The binder covered a surface of Shewanella HypA, a hydrogenase maturation factor, formed by the exposed edge of a β-strand and the helices beside it. The strand offered backbone hydrogen bonds, while the helices presented hydrophobic side chains bordered by polar ones.

The target sequence was: MHEFSIVEALLEQCERLAREQGAIGVTQVKVQLGEVSGVEPSLLATAFDGFKLGSLCERAELELEIVPLTLACNDCGASGPAHNRSMICPQCQGINTRTLTGEELLLARLELELPGDTSPLSAN

The starting design, a 92-residue minibinder, was: QRLVIDLPPRRWRLDLEEYEEALAALRPVVPEDAVEEAFDEFFRAAEESEEGLRVFREAFREFQRRVREHPDDPEEIFREFHQASRDWIRRQ

Folding the sequences together gives this model.
Amino acid sequence: MHEFSIVEALLEQCERLAREQGAIGVTQVKVQLGEVSGVEPSLLATAFDGFKLGSLCERAELELEIVPLTLACNDCGASGPAHNRSMICPQCQGINTRTLTGEELLLARLELELPGDTSPLSAN
Amino acid sequence: QRLVIDLPPRRWRLDLEEYEEALAALRPVVPEDAVEEAFDEFFRAAEESEEGLRVFREAFREFQRRVREHPDDPEEIFREFHQASRDWIRRQ
């Protein structure tokens, strides 16, 4: 099950990063999700909300940034948004295009709660 | 105290290796649609409560672990998972 495995990997990565920083909790998790990634956003969000319970991410809010499909044309050099998720260049209508964005599945940002003191390495 | 970490795409792609290993082991012997349908059925019942979601997550993690550690018999591992999930659903 694709979305459940994504959430498990996401939580594991977030907890690992949080532990490396000495955090006591994760408060926000931002994921960039391409609109043609094949991942269902509502299922991903629901699975995250259930799977985070009992973890460092228990109070975390998931932010999904949907990344639209954008193309670059190898023939005319134009780039821009695809229409109807088509791989056709919107300028020259050629088919010699490549994806610039829209396939993402990335952990983009993490907000952490640290203990109520400054870093031990501070000169203070 | 709050710390915000912005993650460059190159270094912070999600690692789905365990999922991919489980799917690869199952693909020759269990249709992917059957696996997906079983997980969806279980999740839909489980999402009704916090306890159900906890049960689902542990069962999912156990399934991935078993397929990884016993790659020579993934069909039986899936059948046991599926039966256990349906037994749990019946008790709800």
């Amino acid at each position: 099950m694709h979305e459940f495995s994504i959430v498990e990997a996401l939580l594991e990565q977030c907890e690992r990063l949080a532990r490396e920083q000495g955090a006591i909790g994760v408060t926000q998790v931002k994921v960039q999700l391409g609109e043609v990634s094949g991942v269902e956003p509502s299922l991903l969000a629901t699975a995250f909300d259930g799977f985070k319970l009992g973890s460092l991410c228990e109070r975390a809010e998931l932010e999904l940034e949907i990344v639209p499909l954008t193309l670059a044309c190898n023939d005319c050099g134009a780039s821009g948004p695809a229409h109807n998720r088509s791989m056709i260049c919107p300028q020259c209508q050629g088919i010699n295009t490549r994806t610039l964005t829209g396939e993402e599945l990335l952990l983009a940002r993490l907000e952490l709660e640290l203990p109520g003191d400054t870093s031990p390495l501070s000169a203070n | 105290q709050r710390l915000v970490i912005d993650l460059p795409p190159r270094r912070w792609r999600l690692d789905l290796e365990e999922y991919e290993e489980a799917l690869a082991a199952l693909r020759p012997v269990v249709p992917e649609d059957a696996v997906e349908e079983a997980f969806d059925e279980f999740f839909r019942a489980a999402e009704e409560s916090e306890e159900g979601l906890r049960v689902f997550r542990e069962a999912f993690r156990e399934f991935q672990r078993r397929v990884r550690e016993h790659p020579d018999d993934p069909e039986e591992i899936f059948r046991e998972f599926h039966q256990a999930s349906r037994d749990w659903i019946r008790r709800q």

All structures and outcomes described here were computed, so they are predictions of binding and not measurements.

At the start, the binder's first strand paired with target residues A108 to L114. The following loop placed L14 and L16 against the target's first helix, and the binder's helices gathered F39, F43, F56 and F60 around target F4. Each round mutated the parent sequence, meaning the best design up to that point.

In round 1, D6E came out level with the parent sequence in the prediction. Aspartate at this strand position had formed a salt bridge with target R109, and the longer glutamate kept it while also lying against the arginine. A few contacts elsewhere slipped away. Either acid seemed able to reach the positive charge, and D6 was retained.

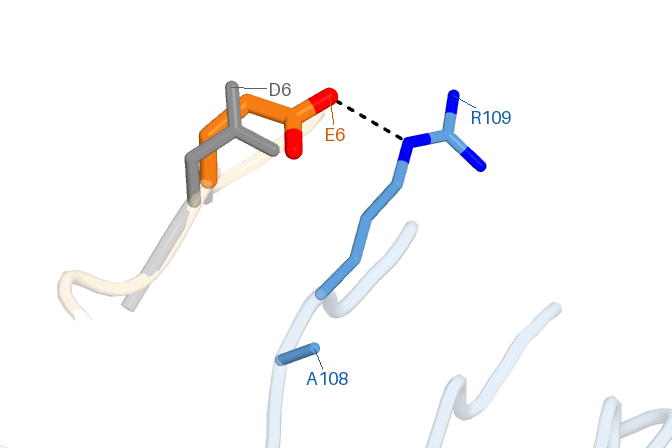
The binder's D6E mutation is shown with the old side chain in gray, the new one in orange, and target A108 and R109 in blue. Dashes in these pictures mark polar contacts in a single prediction; some don't hold up in repeat predictions, and the text doesn't count them.

Round 2 introduced Y19F+E36T+F43L+F56L, which came out far behind in the prediction and was discarded. On the binder's helices, F43 had nestled among target F4, L43, T46 and A47, and F56 against target F4 and F51, while Y19 and E36 had touched the target's N-terminus. The mutant could not be placed reliably on the target, so its contacts were unknown. Shrinking the phenylalanines to leucine may have hollowed out the hydrophobic interface, but no single mutation could be blamed.

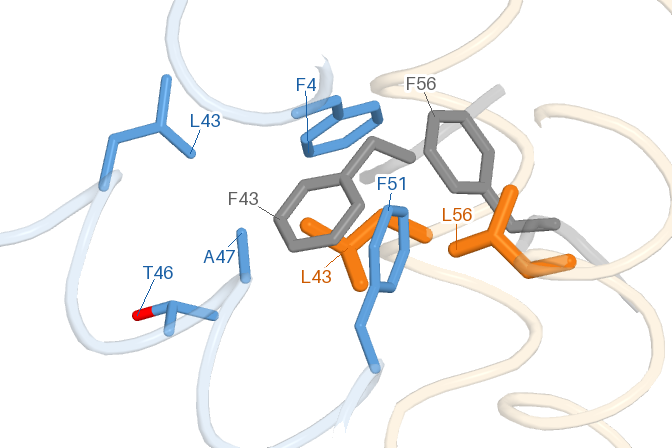
F43L and F56L are shown with target F4, L43, T46, A47 and F51.

Y19A, in round 3, came out ahead in the prediction. The tyrosine, on the binder's first helix, had hydrogen-bonded to the backbone of target M1 and H2 and rested against both and S5. Alanine touched only S5, but binder E20 gained a hydrogen bond to target H2, and binder L16 reached target L105. Removing the ring perhaps let its neighbours settle more favorably, a reminder that a side chain with many contacts is not necessarily helping. Y19A entered the parent sequence.

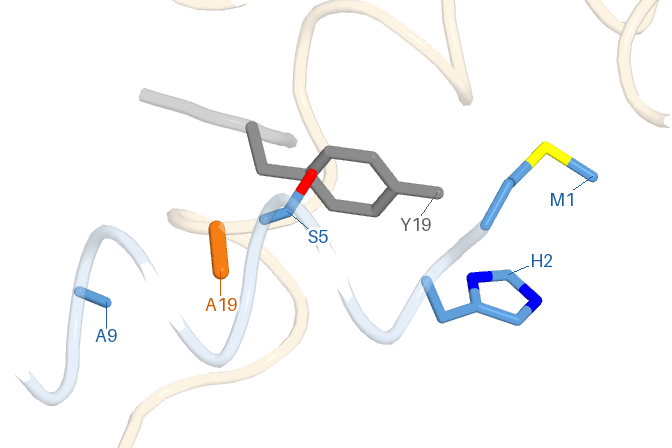
Y19A is shown with target M1, H2, S5 and A9.

Round 4 tested Q1G, and the prediction hardly moved. Glycine at the tip of the binder's strand gave up glutamine's packing against target L114 but preserved the backbone hydrogen bond to it. The side chain apparently contributed little, and Q1 stayed.

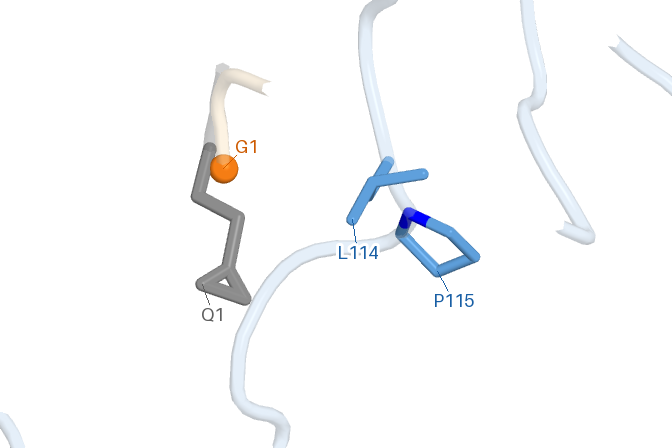
Q1G is shown beside target L114 and P115.

With E20W in round 5, the design fell behind in the prediction. Tryptophan on the binder's first helix still lay against target H2 but lacked glutamate's hydrogen bond to it, and binder L16 and E36 lost touch with target I6 and M1, respectively. Bulk seemed a poor substitute for a polar partner to the histidine, so the mutation was dropped.

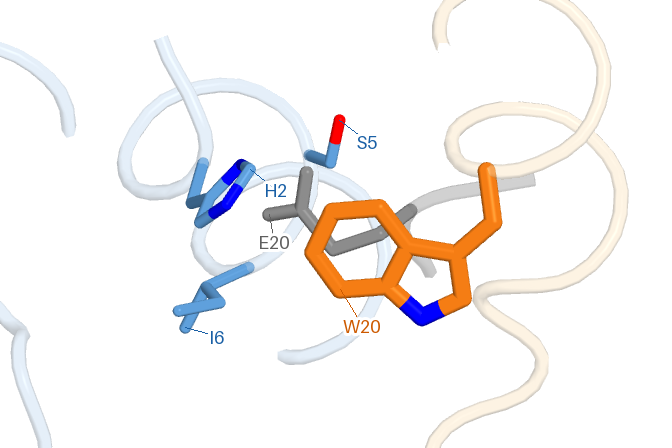
The binder's E20W is shown with target H2, S5 and I6.

Round 6, L53I in the binder's third helix, ended about even with the parent sequence. Leucine had rested on target G50, and isoleucine touched both G50 and F51. Binder R57 and Q64 also gained contacts, yet none of this brought a clear predicted advantage. Either aliphatic side chain appeared adequate to cover the glycine, and leucine remained.

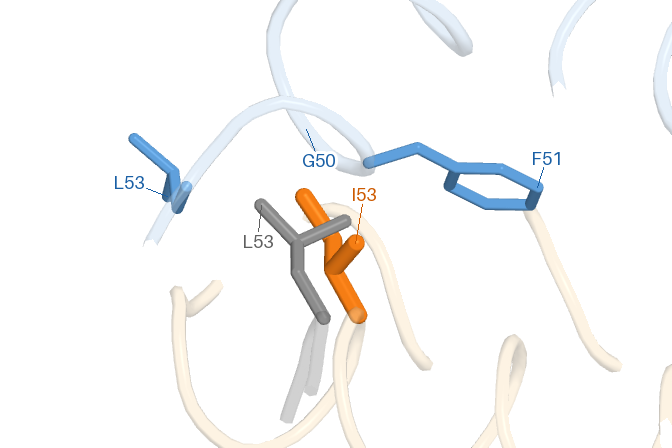
The binder's L53I is shown with target G50, F51 and L53.

In round 7, E20A came out behind in the prediction and was set aside. Alanine lost both the hydrogen bond and the packing with target H2, and only grazed target S5. A large and a small replacement had now both fared worse, suggesting that the binder's glutamate mattered for its hydrogen bond more than for its size.

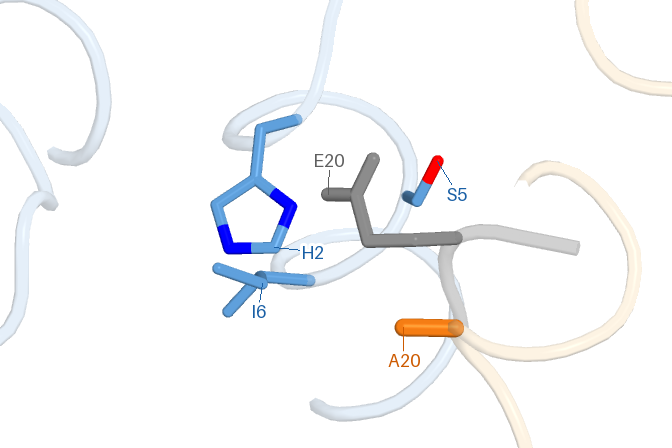
The binder's E20A is shown with target H2, S5 and I6.

P9Y left the prediction essentially unchanged in round 8. Proline in the binder's loop had sat against target L106, which tyrosine merely brushed. That contact was probably of modest value, and the parent sequence kept P9.

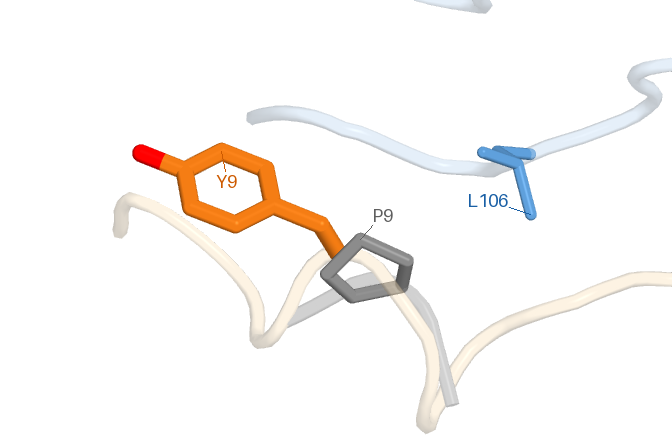
P9Y is shown next to target L106.

Round 9 brought W12A, which came out ahead in the prediction. This loop tryptophan had leaned on target L17 and L107, whereas alanine lay against L106 and kept the backbone hydrogen bond with L107. Next door, binder R11 gained a hydrogen bond through its backbone to target Q13. More distant changes were mixed: binder R57 and F60 gained packing with target E8, while binder R61 lost its salt bridge there. The small side chain may have let the loop sit more snugly, and W12A was carried forward with Y19A.

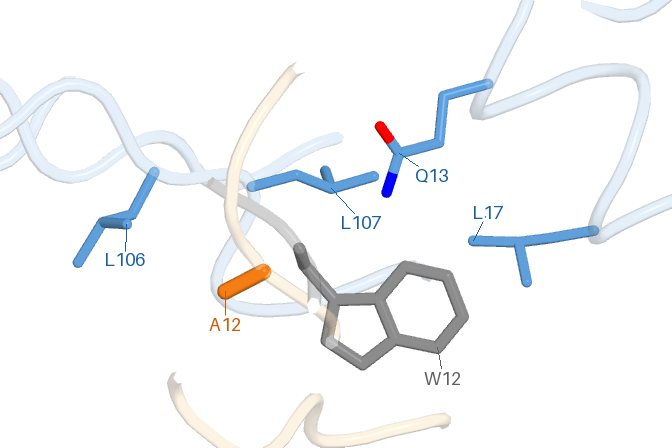
W12A is shown with target Q13, L17, L106 and L107.

The combination Q1V+V4W+D15H+F60T finished far behind in the prediction in round 10 and was rejected. In the binder's strand, V1 kept the backbone bond to target L114 and W4 still lay across target R109 and E111, although L3 lost its packing with target L112. In the loop, H15 remained as peripheral as the aspartate had been. The clearest loss was in the third helix, where F60 had covered target F4, S5 and E8 and threonine made no lasting contact. The missing ring was a plausible cause, though it was not tested alone.

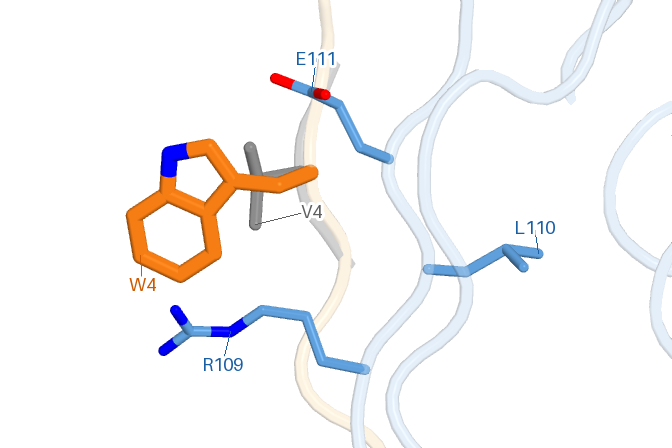
V4W is shown with target R109, L110 and E111.

In round 11, A12V put the design far behind in the prediction. Valine touched target L107 in place of L106, and the backbone hydrogen bond with L107 disappeared, as did the bond from binder R11 to target Q13. Size alone could not explain this, since the much larger tryptophan had allowed the L107 bond. Valine branches immediately beside the backbone and may have forced the loop out of its pairing geometry. A12 was kept.

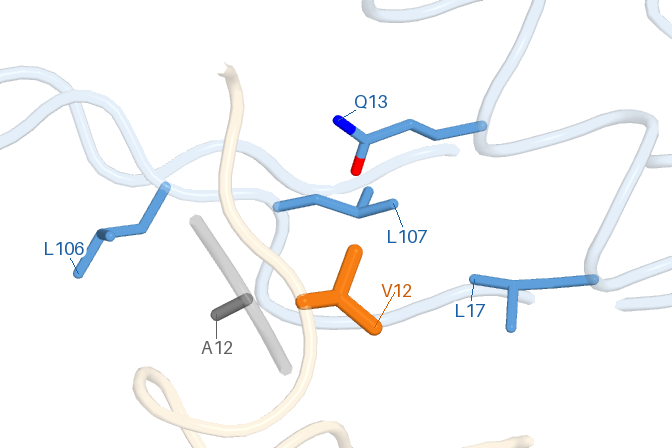
A12V is shown with target Q13, L17, L106 and L107.

Q1H, in round 12, came out neither ahead nor behind. Histidine maintained the backbone hydrogen bond with target L114, as glutamine, glycine and valine had, and binder R61 regained its salt bridge with target E8. The strand's tip again seemed to work mainly through its backbone, and the parent sequence was unchanged.

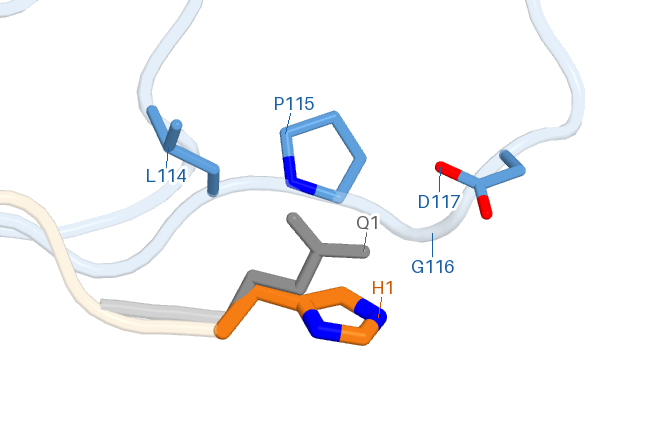
Q1H is shown with target L114, P115, G116 and D117.

Round 13 tried R61K, with much the same predicted result as the parent sequence. Arginine on the third helix had rested against target E8. Lysine did so too and added a salt bridge, but binder R57 and F60 lost their packing with E8. These changes may have offset one another, and R61 stayed.

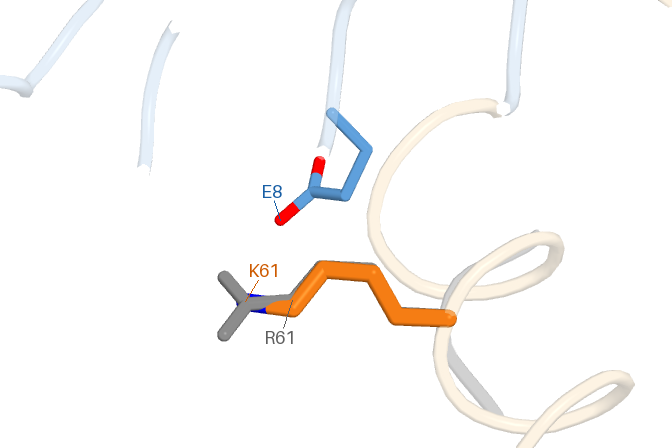
R61K is shown facing target E8.

L3F drew level in the prediction in round 14. Like leucine, phenylalanine at this strand position fitted against target Q21, L112 and L114 and kept the backbone bond with L112. The site appeared to accept a larger hydrophobic group without rewarding it, so L3 was retained.

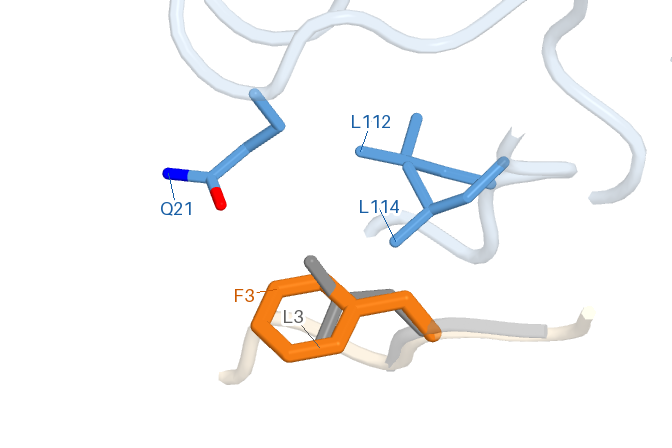
L3F is shown with target Q21, L112 and L114.

In round 15, A22V+E36D+E48R+R54I came out ahead in the prediction. All four positions lay in the binder's helices, at or beyond the rim of the interface. V22 newly brushed target M1, D36 touched it as lightly as glutamate had, and positions 48 and 54 had no persistent target contact before or after. Elsewhere, binder L7 gained packing with target R109 and binder F60 with target F51, while binder R57 traded its salt bridge with target E8 for a hydrogen bond to the backbone of target L53. The mutated residues' own contacts did not explain the gain, and all four joined the parent sequence together.

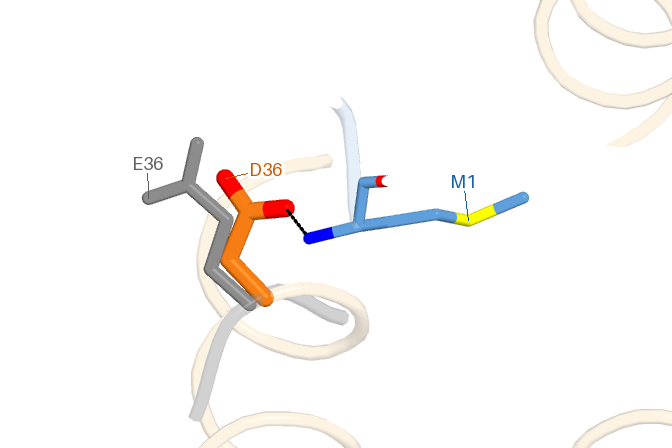
E36D is shown near target M1.

Round 16 combined L7A+R11G+A12P+Q64F and landed far behind in the prediction. In the binder's strand, A7 kept its backbone bond with target A108 but lost leucine's reach to L107 and R109. In the loop, G11 gave up the hydrogen bond to target Q13 and the salt bridge with target E20, while P12, which has no amide hydrogen to donate, lost the backbone bond with target L107. On the third helix, F64 pressed more closely on target M1 and S5 than glutamine had. The strand and loop losses probably dominated, though their effects could not be separated, and none of the mutations was kept.

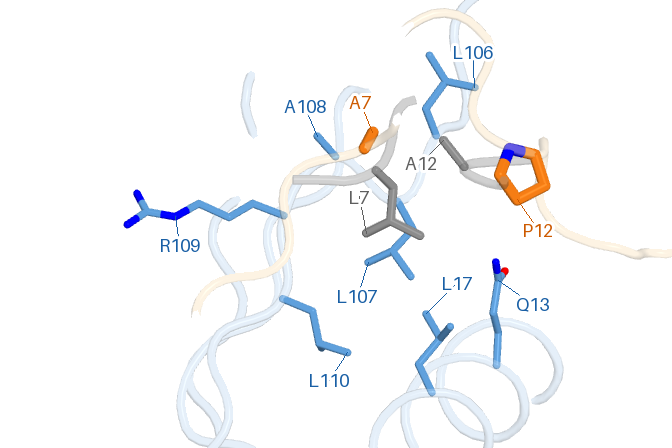
L7A and A12P are shown with target Q13, L17 and L106 through L110.

The best design was therefore that of round 15, carrying W12A+Y19A+A22V+E36D+E48R+R54I. It came out far ahead of the starting design in the prediction, with a confidently modelled interface.

Its sequence was: QRLVIDLPPRRARLDLEEAEEVLAALRPVVPEDAVDEAFDEFFRAAERSEEGLIVFREAFREFQRRVREHPDDPEEIFREFHQASRDWIRRQ

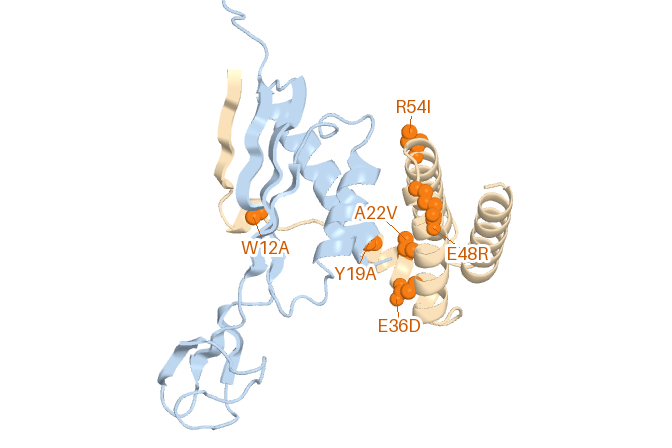
The whole final complex is shown with the target in pale blue, the binder in pale orange, and the side chains that differ from the start as orange spheres.

The predictions favored a binder that paired its backbone with the target's edge strand, through binder positions 1, 3, 5 and 7 and onward to position 12. Hydrophobic side chains at binder positions 3, 5 and 7 accompanied that pairing, with R2 opposite target E111 and either acid at position 6 opposite target R109. Alanine was preferred at binder positions 12 and 19, and glutamate at 20, although its hydrogen bond to target H2 was not evident in the final model. Binder L14 and L16 covered hydrophobic residues of the target's first helix, and the phenylalanines at 39, 43, 56 and 60 enclosed the patch around target F4 and F51. Binder positions 1 and 9 tolerated varied replacements, and positions 3, 53 and 61 accepted chemically similar ones. The changes to avoid, on these predictions, were valine at position 12, a return to large aromatics at 12 or 19, and loss of the acid at 20. With less certainty, because they were tried only in combination, the same applied to shrinking the phenylalanines or L7 and to placing glycine at 11 or proline at 12.